Substitutions in an antibody Fv directed at a DUF1244 protein

The target was a DUF1244 domain-containing protein from the Erythrobacter/Porphyrobacter group. Its site was mostly helical and combined nonpolar side chains with charges of both signs.

Target sequence: MNSNADPLGNLDDAQAAAAFRRLVRHLRHRHDAQNIELMGVAGFCRNCLADWIRDAGYPGDKETAREVIHGMPSAEWKATRQSPATEEQLARMAASVTKNAQE

Starting Fv: VH: QVQLKQSGAELMKPGASVKISCKATGYRLKYYFLEWVKQRPGHGLEWIGEILDIFDTTNYNEKFKGKATLTADTSSNTAYMQLSSLTSEDSAVYYCARGKIYYDGSKASVAAVFWGQGTSVTVSS VL: DIQLTQSPASLSASVGETVTITCRASGNIDGRLAWYQQKQGKSPQLLVYNANNLADGVPSRFSGSGSGTQYSLKINSLQPEDFGNYYCQHHYNKPYTFGGGTKLELK

Predicted complex (target, then binder):
Amino acid sequence: MNSNADPLGNLDDAQAAAAFRRLVRHLRHRHDAQNIELMGVAGFCRNCLADWIRDAGYPGDKETAREVIHGMPSAEWKATRQSPATEEQLARMAASVTKNAQE
Amino acid sequence: QVQLKQSGAELMKPGASVKISCKATGYRLKYYFLEWVKQRPGHGLEWIGEILDIFDTTNYNEKFKGKATLTADTSSNTAYMQLSSLTSEDSAVYYCARGKIYYDGSKASVAAVFWGQGTSVTVSS
Amino acid sequence: DIQLTQSPASLSASVGETVTITCRASGNIDGRLAWYQQKQGKSPQLLVYNANNLADGVPSRFSGSGSGTQYSLKINSLQPEDFGNYYCQHHYNKPYTFGGGTKLELK
Repeated sequence: MNSNADPLGNLDDAQAAAAFRRLVRHLRHRHDAQNIELMGVAGFCRNCLADWIRDAGYPGDKETAREVIHGMPSAEWKATRQSPATEEQLARMAASVTKNAQE
Repeated sequence: QVQLKQSGAELMKPGASVKISCKATGYRLKYYFLEWVKQRPGHGLEWIGEILDIFDTTNYNEKFKGKATLTADTSSNTAYMQLSSLTSEDSAVYYCARGKIYYDGSKASVAAVFWGQGTSVTVSS
Repeated sequence: DIQLTQSPASLSASVGETVTITCRASGNIDGRLAWYQQKQGKSPQLLVYNANNLADGVPSRFSGSGSGTQYSLKINSLQPEDFGNYYCQHHYNKPYTFGGGTKLELK
């Protein structure tokens, strides 16, 4: 019997890396989708991707990792791309992240 | 079981800076508001501010702008408050507390559900 | 900023009595009020959120009420462990100010 590993494991590292970079560039382009909205829908956002590369061993600090994901300093992204969260958006995120609790 | 563990008591000289840590266990700090509160005898409790790490959001009570700086480190699941230019008025017990959002379908409110044990800061004269 | 005024500042009572502590806001806070208990040498603990909801694990002898600018915490049938300090706090707008506190002492 195969281990029946998740089919995601069928991607080699080069395929996974290229797809990840495509995802990151797509999210930069789609800056109209706010991080707070992504959190509400899916429980992760661009800042989560920065955390995930650090979890995978990227040696930079939080700010450097966020710059890798945004393609610019995080302060610049916040000033030029990010809108203030509404109370409703914050509540949706709060409900959404409870579904992440086992991490 | 959610816990917030703060760094130990500090004895400081006037003009110095101090950095208080608040380590969260039992949850991922980055997803939740963390509030900071000051308590002096005779002055009750004062809200200093809050941080939501996932969005790099900080909100300060105007009284503490320039005095307090709030940061967080997701890799160590630890939040920090730095107090600068210490004076005797900064002598207090400082708490971190996790906020929880209570939403009724139209408005959100927050209450501090879990509290750290407090960090005593004493600034000598 | 919205200011919270607690009354009384201190209160003496016996085990078994019922007491009420009040919190008045300087402007409408729309029920966004929490009550905390703090025993000597300990951290505050949440008792009530949104004016009238008991936090998990809080005995039913505690109850909160109020709306607009007027809020109360009632403690029925006081127990020895209920003596200590009580604070209200609002989360209507920032800063999230606290009341001045009420010290509840054994008579």

Residues were numbered sequentially along each chain. All structures and binding effects were computed predictions, and experiments might show otherwise. Each variant was compared with the parent sequence, the best design up to that point.

1. Methionine in place of heavy-chain Phe33 (CDR-H1), with proline in place of heavy-chain Ala108 (CDR-H3), gave a predicted loss. Proline packed against target Glu87, but methionine gave up a marginal contact with target Leu90, and heavy-chain Ile54 stopped packing against target Asn47. Neither substitution was kept.

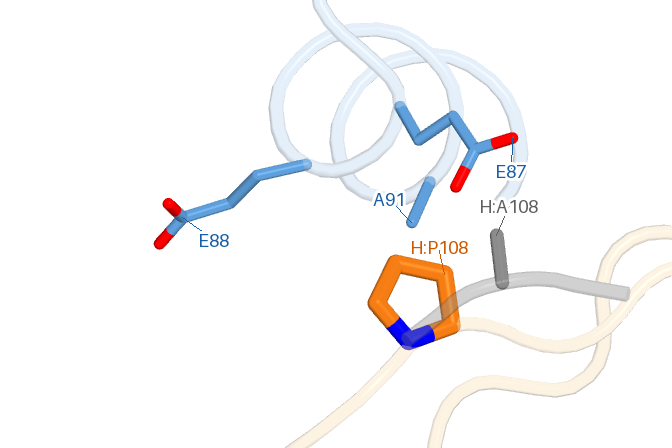
Proline (orange) in place of heavy-chain Ala108 (gray), with target Glu87, Glu88 and Ala91 (blue). Each close-up shows one of several predicted models, with close polar atoms joined by dashes; only those that persist from model to model count as bonds in the text.

2. Valine in place of heavy-chain Tyr103 (CDR-H3) left predicted affinity about the same and was not retained. Both side chains rested against target Ala91, suggesting that this contact needed no aromatic ring.

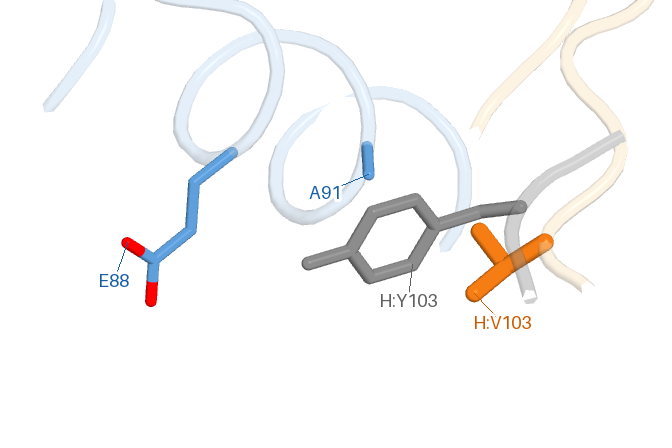
Valine in place of heavy-chain Tyr103, with target Glu88 and Ala91.

3. Phenylalanine in place of heavy-chain Tyr31 (CDR-H1), with threonine in place of heavy-chain Ser106 (CDR-H3), was computed to be favorable, and both entered the parent sequence. The ring kept its contacts with target Met39 and Val97 and added Cys48, whereas position 106 made no stable contact before or after. Removing the hydroxyl may have suited this nonpolar patch, although neither substitution was tested alone.

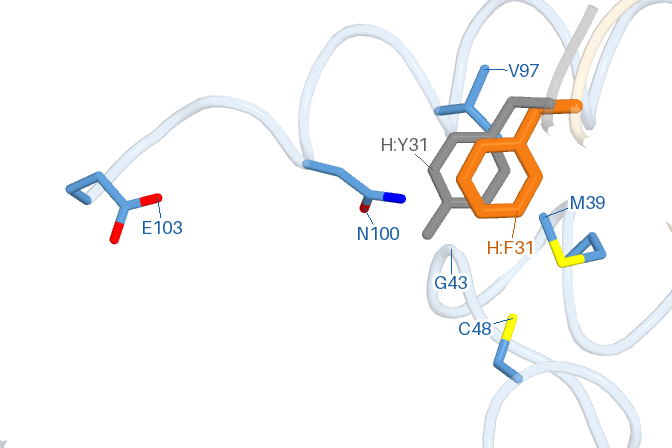
Phenylalanine in place of heavy-chain Tyr31, with target Met39, Cys48 and Val97.

4. Valine in place of heavy-chain Ala108 was computed to be neutral and was set aside. Packing against target Glu87 persisted, while a backbone hydrogen bond to it disappeared, as did contact between heavy-chain Tyr103 and target Glu88.

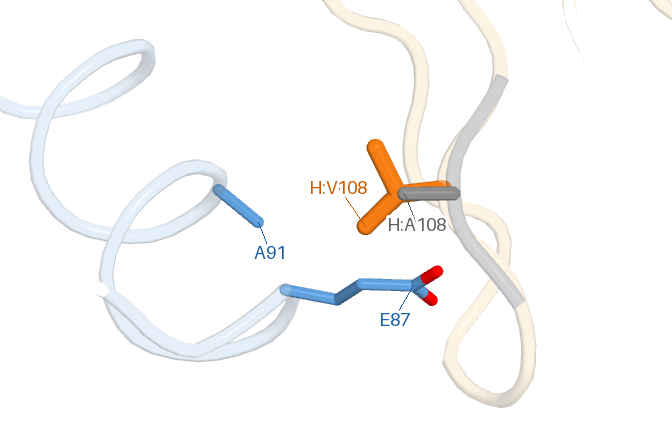
Valine in place of heavy-chain Ala108, with target Glu87 and Ala91.

5. With isoleucine in place of both heavy-chain Phe31 and Tyr32, predicted affinity decreased sharply. Both parent rings had lain against target Val97, with the first also reaching Met39 and Cys48. Branched side chains may have covered this surface poorly, but the variant could not be placed reliably, so its contacts were unknown.

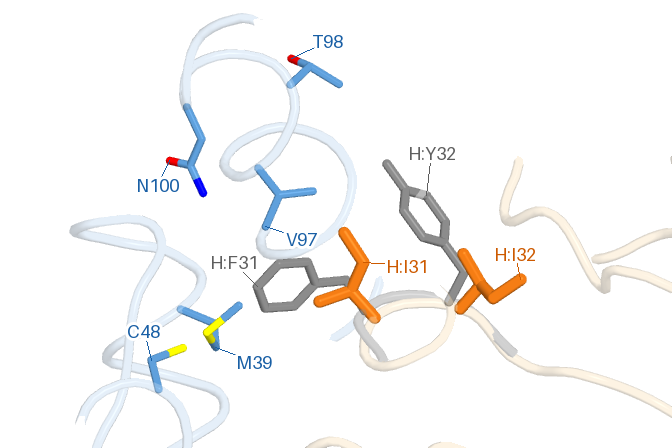
Isoleucine in place of heavy-chain Phe31 and Tyr32, with target Met39, Cys48 and Val97.

6. Asparagine in place of heavy-chain Lys100 (CDR-H3), with valine in place of heavy-chain Ala108, produced a predicted gain, and both were carried forward. Valine alone had been neutral, which implicated asparagine, by itself or in combination. Position 100 never steadily touched the target, so its effect was probably indirect. Heavy-chain Asp53 gained a salt bridge to target Arg66 and heavy-chain Ile54 reached target Cys48, while CDR-H3 shed some contacts.

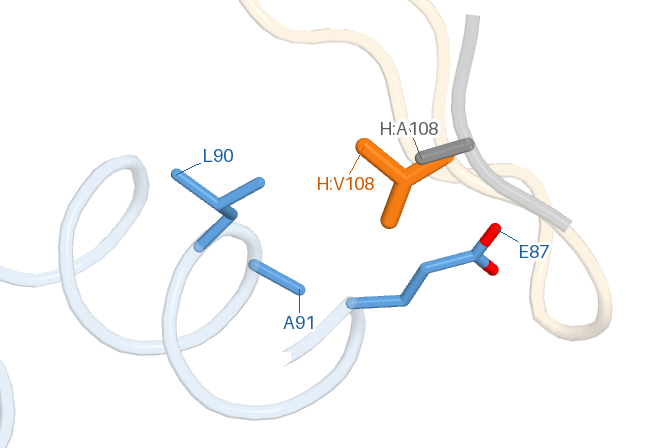
Valine in place of heavy-chain Ala108, with target Glu87, Leu90 and Ala91.

7. Glutamine in place of light-chain His91 (CDR-L3) made no appreciable difference to predicted affinity. Neither residue engaged the target consistently, and histidine remained.

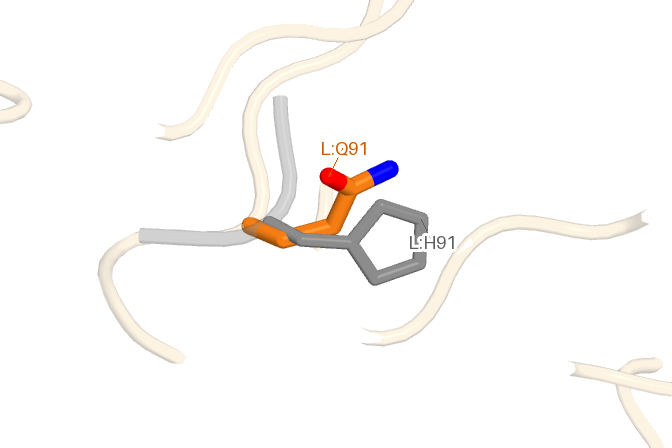
Glutamine in place of light-chain His91, with no target residue near enough to draw.

8. Aspartate in place of both heavy-chain Tyr32 and Phe55 (CDR-H2) was computed to be unfavorable. Position 32 lost contact with target Val97. Position 55 kept its backbone hydrogen bond to target Gln82 but no longer packed against Asn35, Ile36, Met39 or Met93. Short, charged side chains presumably matched these largely hydrophobic surfaces poorly.

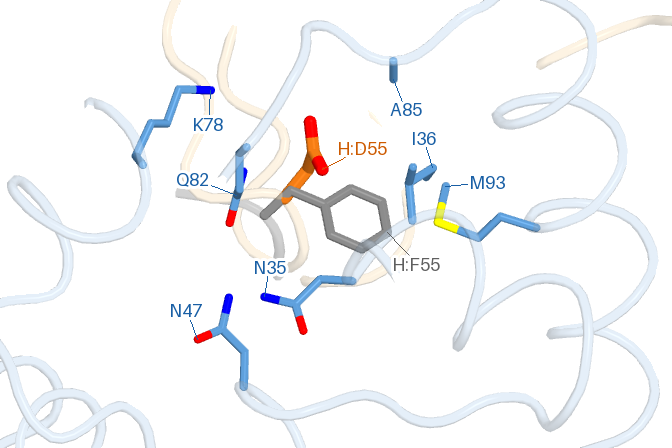
Aspartate in place of heavy-chain Phe55, with target Asn35, Ile36, Gln82 and Met93.

9. Isoleucine in place of heavy-chain Thr57 (CDR-H2) increased predicted affinity and joined the parent sequence. Both residues only grazed target Lys78 and Gln82, so direct contacts did not explain the gain. The loop may have settled differently, since heavy-chain Phe55 now met target Cys45 and heavy-chain Asp56 lost a hydrogen bond to target Ser74.

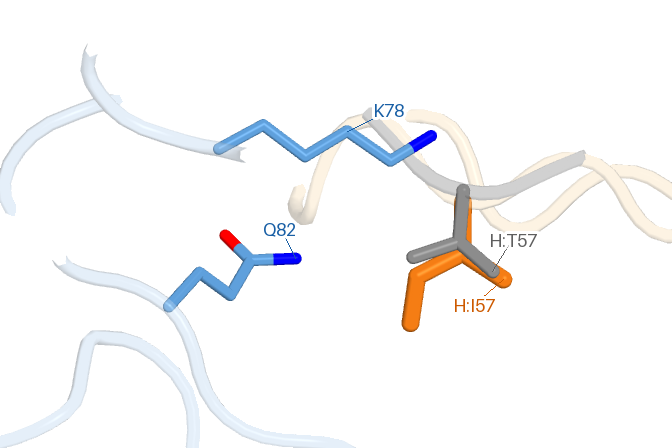
Isoleucine in place of heavy-chain Thr57, with target Lys78 and Gln82.

10. Tryptophan in place of heavy-chain Phe31, with serine in place of light-chain Arg32 (CDR-L1), caused a large predicted loss. Tryptophan kept the same partners as phenylalanine, but serine lacked the salt bridge to target Glu87, and heavy-chain Ile54 lost contact with target Met39. The missing charge, the bulkier ring or both could have been responsible.

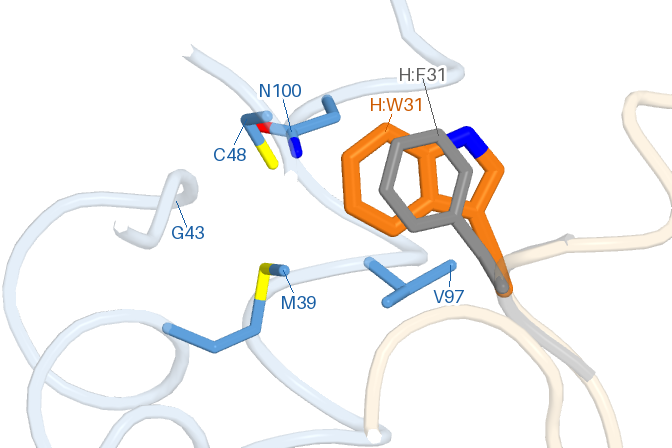
Tryptophan in place of heavy-chain Phe31, with target Met39, Cys48 and Val97.

11. Leucine in place of heavy-chain Phe31, with lysine in place of heavy-chain Asp56 (CDR-H2), was computed to be strongly unfavorable. Aspartate had sat near the like-charged target Glu63 and made a backbone hydrogen bond to target Lys78. Lysine might have relieved the repulsion, but the Fv adopted another pose, in which lysine had no stable partner and leucine left the nonpolar patch for target Glu87.

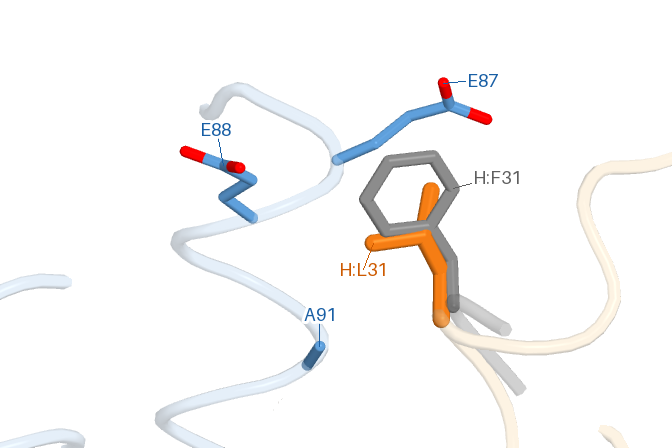
Leucine in place of heavy-chain Phe31, with the parent overlaid on the new pose beside target Glu87, Glu88 and Ala91.

12. With leucine in place of heavy-chain Lys30 (CDR-H1) and isoleucine in place of light-chain Arg32, predicted affinity decreased. The nonpolar replacements removed salt bridges to target Asp51 and Glu87, respectively, and CDR-H2 lost some packing against target Cys45 and Cys48. The loss was smaller than in variant 10, which also lacked the arginine, hinting that tryptophan had carried its own cost.

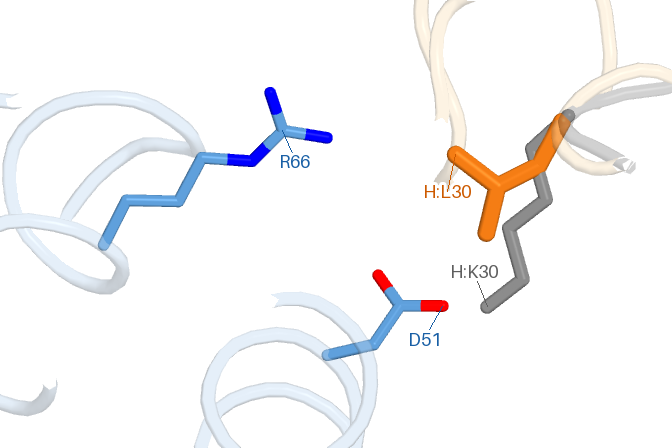
Leucine in place of heavy-chain Lys30, with target Asp51 and Arg66.

13. Lysine in place of heavy-chain Leu52 and valine in place of heavy-chain Ile54, both in CDR-H2, led to a large predicted loss. Lysine lost a glancing contact with target Met93. Valine still met target Met39 and kept the backbone hydrogen bond to Asn47, but no longer packed against Cys45, Asn47 or Cys48. New contacts, including a salt bridge from heavy-chain Asp56 to target Arg66, apparently did not compensate.

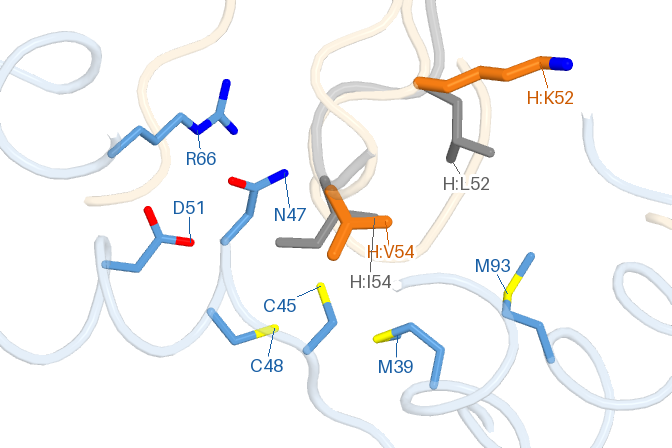
Lysine and valine in place of heavy-chain Leu52 and Ile54, with target Met39, Cys45, Asn47, Cys48 and Met93.

14. Tyrosine in place of heavy-chain Asp53 (CDR-H2) greatly decreased predicted affinity. Tyrosine hydrogen-bonded to target Asp51 and packed against it and Lys62, but the salt bridges from this position to target Lys62 and Arg66 were gone, as was some hydrophobic packing elsewhere. This single substitution suggested that a small, acidic side chain suited the basic pair better than a large ring.

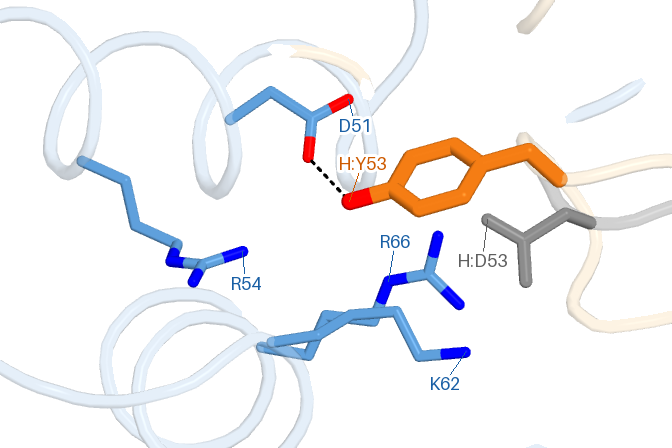
Tyrosine in place of heavy-chain Asp53, with target Asp51, Lys62 and Arg66.

15. Asparagine in place of light-chain Gly31 (CDR-L1) was computed to be neutral and was not adopted. Neither residue had a lasting target contact, although heavy-chain Val108 gained one with target Ala91.

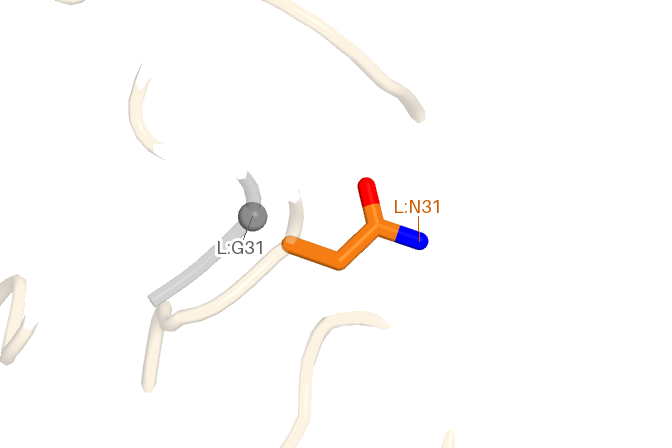
Asparagine in place of light-chain Gly31, with no target residue near enough to draw.

16. With isoleucine in place of heavy-chain Val110 (CDR-H3), predicted affinity was essentially unchanged, and valine stayed. Neither side chain held a contact with the target, and the loss of packing between heavy-chain Ile54 and target Cys45 had no evident cost.

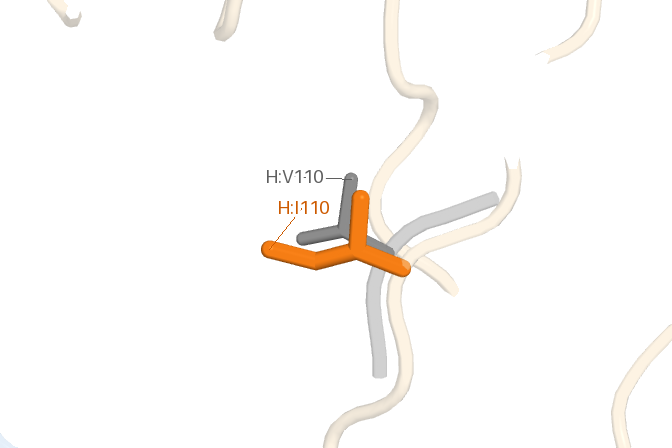
Isoleucine in place of heavy-chain Val110, with no target residue near enough to draw.

17. Glycine in place of heavy-chain Asp53, with tryptophan in place of heavy-chain Phe55, gave a large predicted loss. The pose changed: glycine made neither of the aspartate's salt bridges, and tryptophan lay against target Glu88, Ala91 and Arg92 instead of the patch around Ile36 and Met39. The effects of lost charge, backbone flexibility and ring size could not be separated.

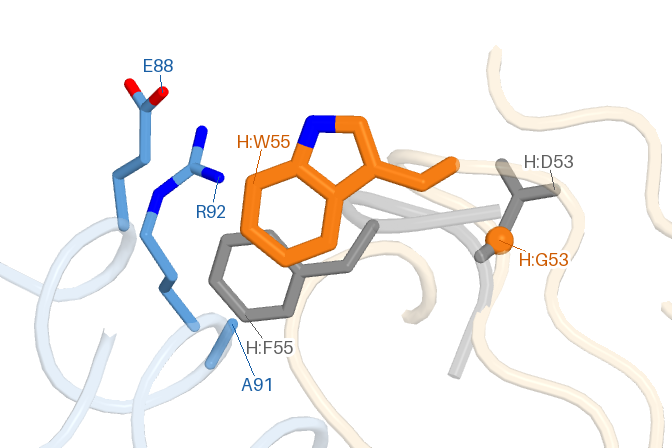
Glycine and tryptophan in place of heavy-chain Asp53 and Phe55, with target Glu88, Ala91 and Arg92.

Variant 9 was the best design, with a confidently modelled interface and a large predicted gain over the start. It carried the new heavy-chain residues Phe31, Ile57, Asn100, Thr106 and Val108.

Final Fv: VH: QVQLKQSGAELMKPGASVKISCKATGYRLKFYFLEWVKQRPGHGLEWIGEILDIFDITNYNEKFKGKATLTADTSSNTAYMQLSSLTSEDSAVYYCARGNIYYDGTKVSVAAVFWGQGTSVTVSS VL: DIQLTQSPASLSASVGETVTITCRASGNIDGRLAWYQQKQGKSPQLLVYNANNLADGVPSRFSGSGSGTQYSLKINSLQPEDFGNYYCQHHYNKPYTFGGGTKLELK

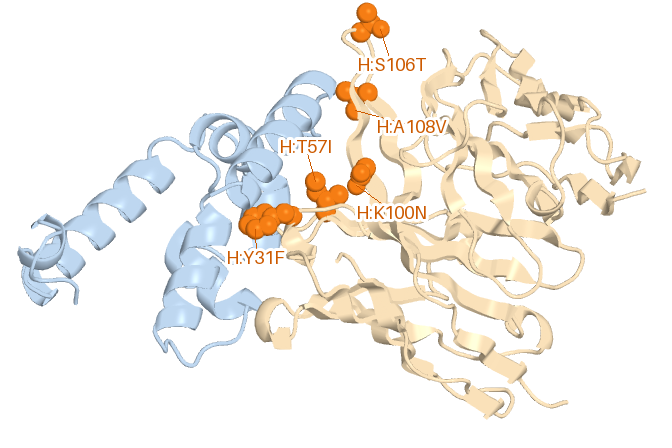
The final complex, with the target in pale blue, the Fv in pale orange and the substituted side chains as orange spheres.

Overall, the predictions favored a hydrophobic center in which heavy-chain Phe31, Tyr32, Ile54 and Phe55 covered target Ile36, Met39, Cys45, Cys48, Met93 and Val97. Around it they favored complementary charges, most clearly heavy-chain Asp53 against target Lys62 and Arg66. Paired substitutions also supported heavy-chain Lys30 against target Asp51 and light-chain Arg32 against target Glu87. Heavy-chain Ile57 and Asn100 appeared to help indirectly, while heavy-chain positions 103 and 108 tolerated valine. The changes to avoid, mostly inferred from paired substitutions, were removing those salt bridges, introducing charge into the hydrophobic center, shortening heavy-chain Ile54, and exchanging the central rings for aliphatic side chains or tryptophan.